# Designing a minibinder for peptide deformylase

The target is peptide deformylase from *Actinomarinicola tropica*.

Target sequence: MLPAPVLSTRAEEVTAFGAESRALADDLLDTMRASAHSVGIAAPQIGVGLRAFALDVTGHKKADSCHGEVVLFNPEVVLATGRDVGREGCMSVPDLTGDVARRTHVVVRGLDPDGVERVLECNAFEARAVQHEIDHLDGHLFLDRVVAADRVFPRRVYR

Starting binder: DESFYRRMLRIALDLYREARRKYERAEREGSVSEEELERMREHLREMREPLIEIARKYGLEEMLQ

Here is the predicted structure of the unmutated complex.
């Protein structure tokens, strides 16, 4: 069960790295792997109010950059350029999709589960996915970012 | 949890109502074809149906006003 306050508020930074951060990373990866259509998952979506997400765009038709399976803590977008509109949905909003504008090239800094710094240059679909997951950490849904009110659609088109 | 679904439904209903106002303006001003008006009406129905189902599922029908 996903607690609604966790998804609606800004998640807290992780300050200690060890067994607990590695356990959280494992939980995120397990949840992501169990979903047939998910390329990412943020900790608030599994009820944890911490700034962490997992991502893997491997094999996605629209992916250009791909860092494989990644878990990132305390992520920060340090550079963003470009703009493109694309359809988004997520497991926390099962009945709707919408057209969302995202930056097409981003550089993201964060920490891996062991607290080691990572810097990821993402473009195309991977950049979209990373920004989507970071939004969850800030308490936002893709619905908050649709480009126009009439660009929201029933998910049945994607089933 | 009810708090999450209430927030999600509020956002989605606000988007629906904005789309409905856009349709009503287009109809009133005659700024688009009758075929486009029909397409907009169909889209509004498609947007609204899942919101009704969400409201019923989580006991939030009062928000459908």
């Amino acid at each position: 069960m996903l607690p609604a306050p966790v998804l609606s508020t800004r998640a807290e930074e992780v300050t200690a790295f060890g067994a607990e951060s590695r356990a959280l990373a494992d939980d995120l990866l397990d949840t992501m792997r169990a979903s047939a259509h998910s390329v990412g998952i943020a900790a608030p979506q599994i009820g944890v109010g911490l700034r962490a997400f997992a991502l893997d765009v491997t094999g996605h038709k629209k992916a250009d950059s791909c860092h494989g399976e990644v878990v990132l803590f305390n992520p920060e977008v340090v550079l963003a350029t470009g703009r493109d509109v694309g359809r988004e949905g997520c497991m926390s909003v099962p009945d709707l999709t919408g057209d969302v504008a995202r930056r097409t090239h981003v550089v993201v800094r964060g920490l891996d589960p062991d607290g080691v710094e990572r810097v990821l240059e993402c473009n195309a679909f991977e950049a979209r996915a990373v920004q989507h997951e970071i939004d969850h950490l800030d308490g936002h849904l893709f619905l908050d970012r649709v480009v126009a009110a009439d660009r929201v659609f029933p998910r049945r088109v994607y089933r | 949890d009810e708090s999450f679904y209430r927030r999600m439904l509020r956002i989605a209903l606000d988007l629906y109502r904005e789309a409905r106002r856009k349709y009503e303006r287009a109809e009133r001003e005659g700024s688009v074809s009758e075929e486009e008006l029909e397409r907009m009406r169909e889209h509004l129905r498609e947007m609204r149906e899942p919101l009704i189902e969400i409201a019923r599922k989580y006991g939030l029908e009062e928000m459908l006003q």

Every structure and outcome here is a computer prediction, not a laboratory measurement.

## K22L and L51Y

True or false: K22L with L51Y would cost the binder some of its binding?

True, binding is predicted to weaken. The first helix trades a charge for leucine, and the second gains a bulky aromatic ring. Neither the variant nor the parent sequence settles into a reliable position on the target, so contacts cannot explain the loss.

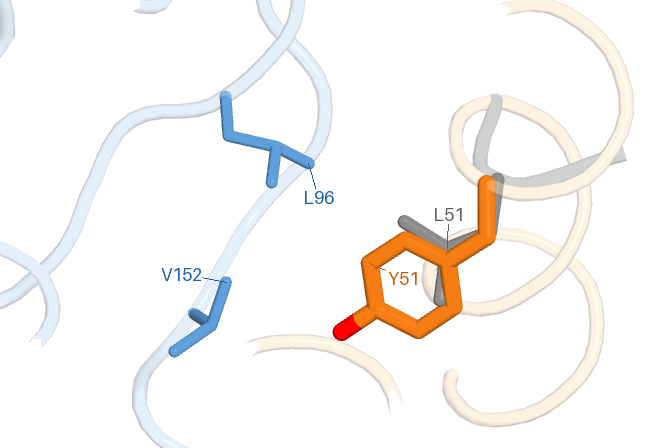
Binder replacement L51Y near target L96 and V152, with the old side chain gray, the new one orange and target residues blue. Here and below, any dashes link polar atoms that lie close in one sampled model; a bond that most other predictions lack is treated as absent in the text.

## F4T, I11R and H43L

True or false: F4T, I11R and H43L together strengthen binding?

False; modelled binding gets weaker. The first helix gives up two hydrophobic side chains, and the second swaps a polar ring for leucine. Placement is uncertain before and after, leaving the cause open.

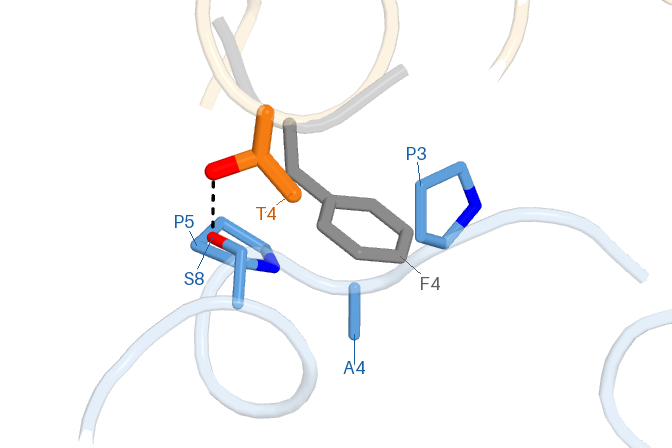
F4T near target P3, A4, P5 and S8, with the old binder laid onto the new pose.

## S3Q and E46K

I'm deciding whether to order the S3Q, E46K variant. Does it bind better or worse than the parent sequence?

Neither; the prediction is about the same. A longer polar side chain in the first helix and a charge reversal in the second still yield no well-defined complex. The starting binder remains the parent sequence.

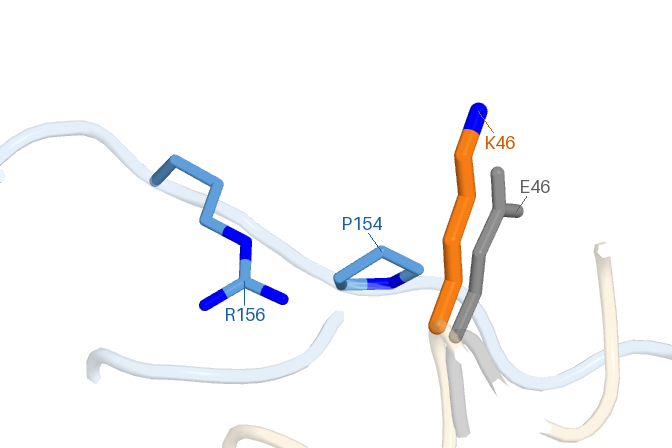
E46K beside target P154 and R156.

## F4Y, R20K and E46P

Would you keep the F4Y, R20K, E46P variant or drop it?

Keep it; predicted binding improves, and a defined interface appears. In the binder's first helix, Y4 rests against target P5, L7, S92 and L141 and hydrogen-bonds to the S92 backbone, while K20 makes no lasting contact. In the second helix, P46 meets target P154.

The ring and the proline plausibly suit these largely nonpolar surfaces, though this step cannot separate their effects. All three replacements enter the parent sequence.

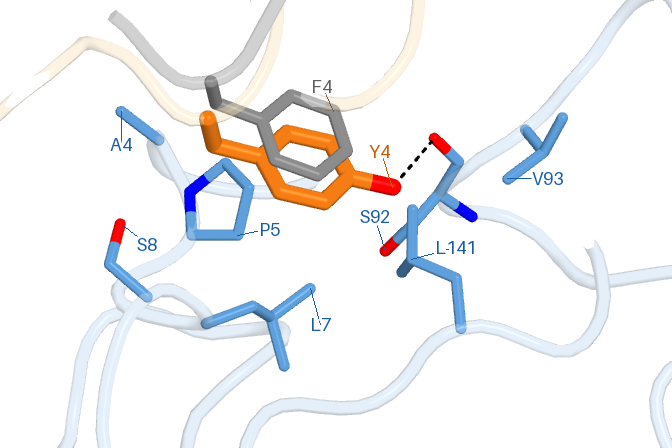
F4Y among target A4, P5, L7, S8, S92, V93 and L141.

## A19M, P46W and M47G

Assuming the A19M, P46W, M47G variant were built, would it beat the parent sequence?

Probably not; it is predicted to fall far short, with no dependable placement. In the parent sequence, binder A19 sits against target A149, P46 against P154, and M47 across the V152–P154 strand. Glycine removes that methionine's hydrophobic cover and tends to loosen helices, while the two enlarged side chains may crowd their partners.

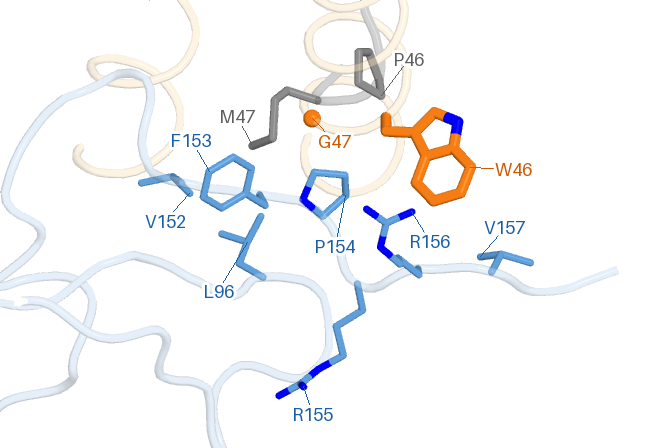
M47G and P46W beside target L96 and V152 through V157.

## R7K, R39K and I54Y

I need a binder at least as good as the parent sequence. Does R7K with R39K and I54Y clear that bar?

No, computed binding drops sharply and the pose becomes uncertain. In the parent sequence, binder R7 forms a salt bridge with target D144 and a hydrogen bond to the G139 backbone. Lysine keeps the charge but may be unable to serve both partners as arginine's branched tip does.

In the second helix, R39 only grazes target D150, whereas I54 lies against D95 and L96, where tyrosine could be too bulky.

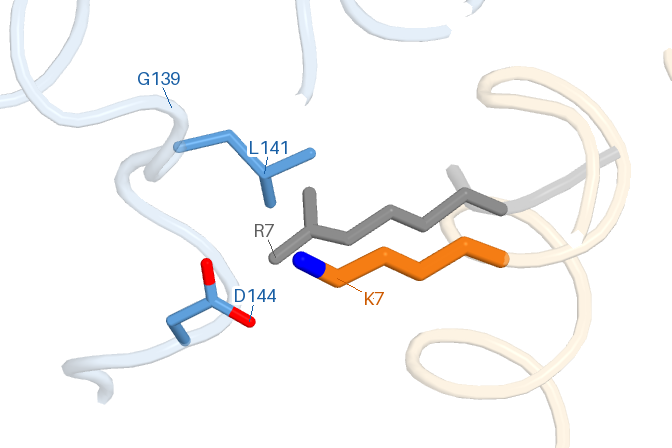
R7K near target G139, L141 and D144.

## Y4V, M8F and H43K

True or false: Y4V, M8F and H43K would cost the binder some binding?

True, and the predicted loss is large, leaving no clear pose. Valine lacks the ring that binder Y4 lays against target L7 and L141. Phenylalanine is stiffer than M8, which fits against target V93 and L141. Lysine replaces H43, which touches target D150 and F153 and hydrogen-bonds to the D150 and V152 backbone. Any of these changes in shape could be responsible.

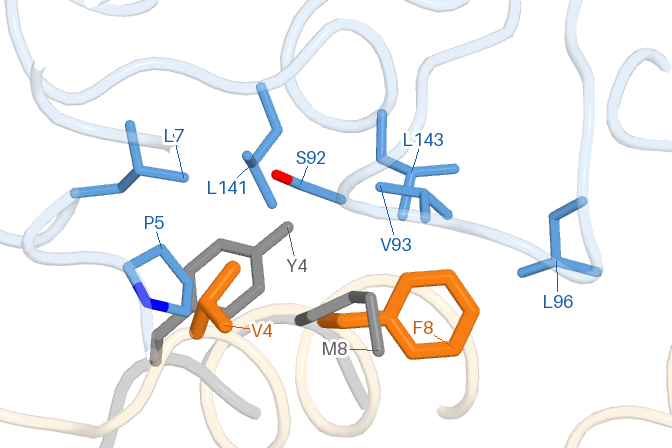
Y4V and M8F laid onto the earlier design's pose, near target L7, S92, V93, L141 and L143.

## H43Y, P46E and P50V

True or false: H43Y, P46E and P50V strengthen binding?

True, predicted binding improves greatly. All three lie in the binder's second helix. Y43 retains contact with target D150 and the hydrogen bond to the V152 backbone, but loses histidine's D150 hydrogen bond and F153 contact. E46 and V50 both touch target P154, as the prolines did.

Elsewhere, binder M8 reaches target L143, and binder K57 forms a salt bridge with target D95. The reshaped helix may seat the whole binder better, although no replacement earns individual credit. This variant becomes the parent sequence.

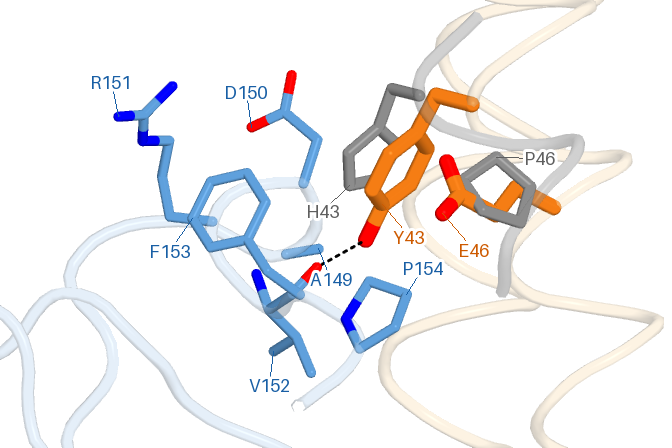
H43Y and P46E along target A149 through P154.

## Y4W, L15F and I54L

Should I order the Y4W, L15F, I54L variant: does it bind better or worse?

Much worse in the prediction, which no longer places the binder reliably. Tryptophan enlarges the binder ring beside target L7 and L141. Phenylalanine adds bulk where binder L15 meets target V146 and A149, and leucine shifts the branch point where I54 meets target D95 and L96. All remain hydrophobic, suggesting that shape matters as well as greasiness.

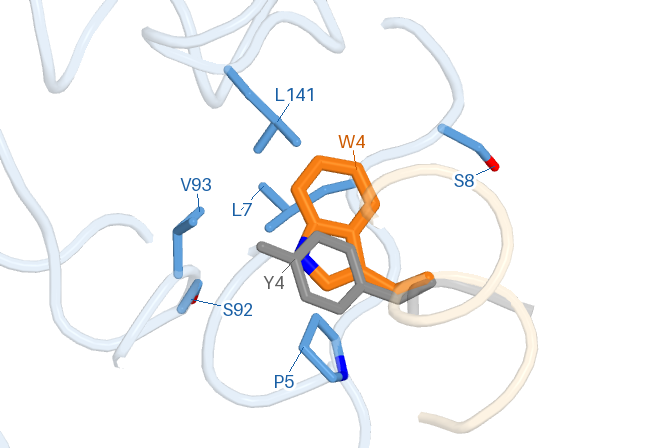
Y4W laid onto the earlier design's pose, among target P5, L7, S8, S92, V93 and L141.

## Y4F and E46P

Would you keep Y4F with E46P, or drop them?

Keep them; modelled binding improves. Binder F4 gives up the hydrogen bond to target S92 and touches A4 instead of P5, while staying against L7, S92 and L141. That hydrogen bond therefore looks dispensable.

P46 only brushes target P154, where E46 sat against it, but binder Y43 regains F153 and adds a hydrogen bond to the A149 backbone. Proline appears in both this gain and an earlier one, yet its removal also accompanied a gain, so its value is unresolved. Both replacements join the parent sequence.

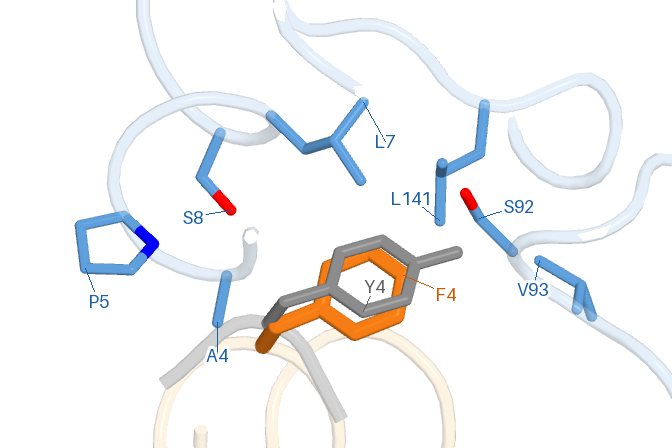
Y4F amid target A4, P5, L7, S8, S92, V93 and L141.

## D1F and A19L

If the D1F, A19L variant were built, would it outdo the parent sequence?

Probably not; its expected binding is far weaker. The binder's first residue has no persistent target contact in either form, and L19 touches target A149 and D150 just as alanine does. However, binder E18 loses target A149 and Y43 loses F153, while M47 gains L96. The larger leucine may be nudging the binder out of position.

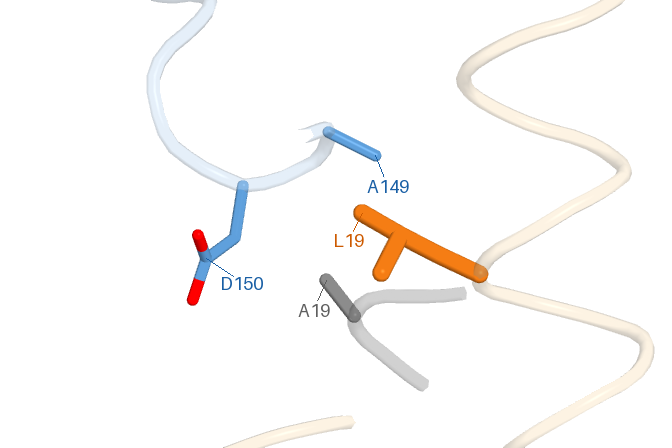
A19L next to target A149 and D150.

## F4Y, L15M and E18R

I need to at least match the parent sequence. Do F4Y, L15M and E18R manage that?

No, they are predicted to fall well short. Binder Y4 restores the hydrogen bond to target S92 but loses A4. M15 keeps target V146 and A149 and adds V152, and R18 touches A149 as glutamate does.

Meanwhile, binder M8 loses target L143, and A19 loses target A149. The first helix may sit less snugly, though these modest shifts do not fully explain so large a drop.

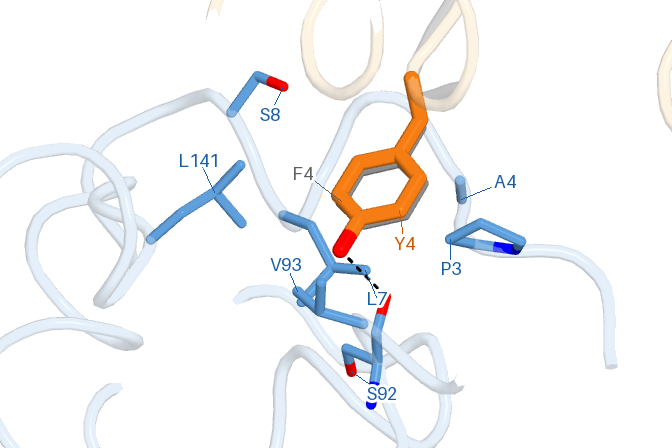
F4Y near target P3, A4, L7, S8, S92, V93 and L141.

## L15P, A19L and K57S

True or false: L15P, A19L and K57S would give up some binding?

True; the computed loss is severe and the pose is unresolved. Proline could kink the binder's first helix where L15 meets target V146 and A149. Leucine again enlarges A19, which faces target A149 and D150, and serine cannot supply K57's salt bridge to target D95.

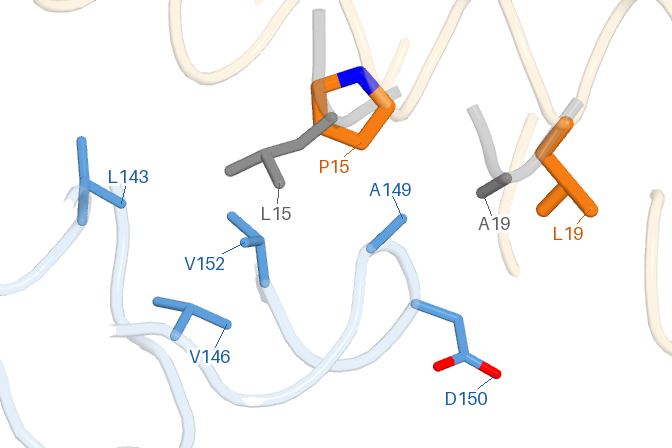
L15P and A19L near target L143, V146, A149, D150 and V152.

## A19V, V50E and I54L

True or false: A19V, V50E and I54L tighten binding?

False; predicted binding gets much weaker, with no trustworthy placement. Valine adds branching at binder position 19 beside target A149 and D150. Glutamate puts a charge where V50 covers nonpolar target P154, and leucine alters the I54 fit against target D95 and L96. Each is a plausible contributor.

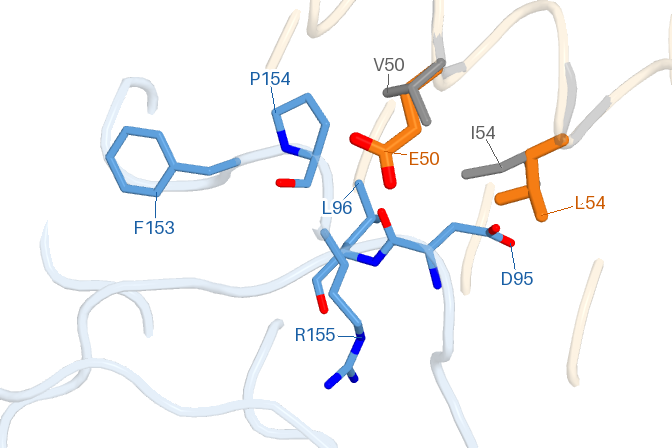
V50E and I54L laid onto the earlier design's pose, near target D95, L96, F153, P154 and R155.

## R7Q, E18Y and K57I

Before I order R7Q with E18Y and K57I, is that variant better or worse than the parent sequence?

Far worse by prediction, and its position is uncertain. Neutral side chains replace binder R7 and K57, removing the charges that pair with target D144 and D95. Tyrosine also brings bulk to the E18 contact with target A149. Losing salt bridges on both helices is a likely explanation.

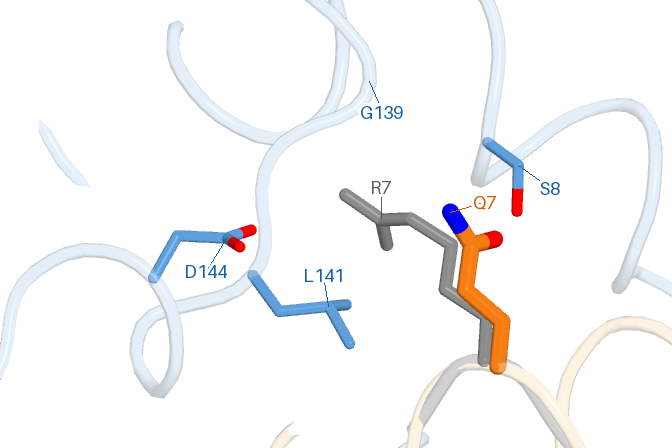
R7Q laid onto the earlier design's pose, near target S8, G139, L141 and D144.

## F4H, R7Y and M47G

Would you keep or drop the F4H, R7Y, M47G variant?

Drop it; modelled binding suffers heavily and no firm pose remains. Histidine makes the binder ring beside target L7 and L141 more polar. Tyrosine cannot reproduce R7's salt bridge to target D144, and glycine strips M47's side chain from the target's V152–P154 strand. The damage may well be shared.

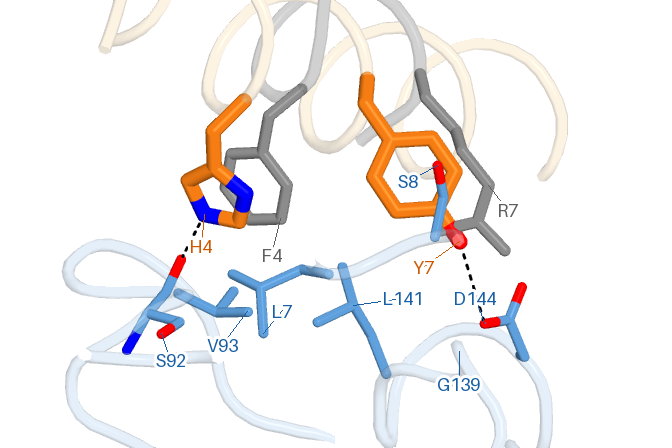
F4H and R7Y near target L7, S8, S92, V93, G139, L141 and D144.

## What this target wants from a binder

The best design comes from the Y4F, E46P step and is predicted to bind far better than the start, with a well-defined interface. Its net replacements are R20K, H43Y, E46P and P50V.

Final binder: DESFYRRMLRIALDLYREAKRKYERAEREGSVSEEELERMREYLRPMREVLIEIARKYGLEEMLQ

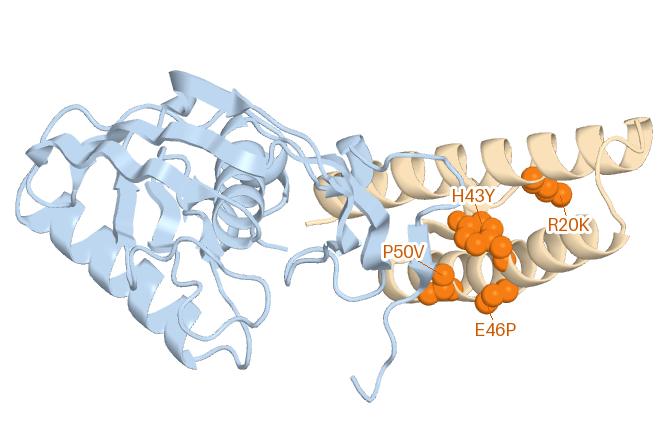
The final complex, with the target pale blue, the binder pale orange and side chains that differ from the start as orange spheres.

On the binder's first helix, the predictions favor a hydrophobic stripe: F4 against target A4, L7, S92 and L141; flexible M8 against V93, L141 and L143; I11 against L143; and L15 against V146 and A149. Binder E18 and small A19 continue the contact at target A149.

On the second helix, they favor Y43, whose ring meets target D150 and F153 and which hydrogen-bonds to the A149 and V152 backbone. Nonpolar M47, V50 and I54 cover the target's strand residues V152–P154 and L96. Positive charges complete the interface, with binder R7 facing target D144 and K57 facing D95.

The predictions disfavor variants that enlarge A19, change R7, L15 or I54, neutralize K57, reduce M47 to glycine, or put anything tried other than phenylalanine or tyrosine at position 4. Because replacements always come in groups, these preferences are inferences from combinations.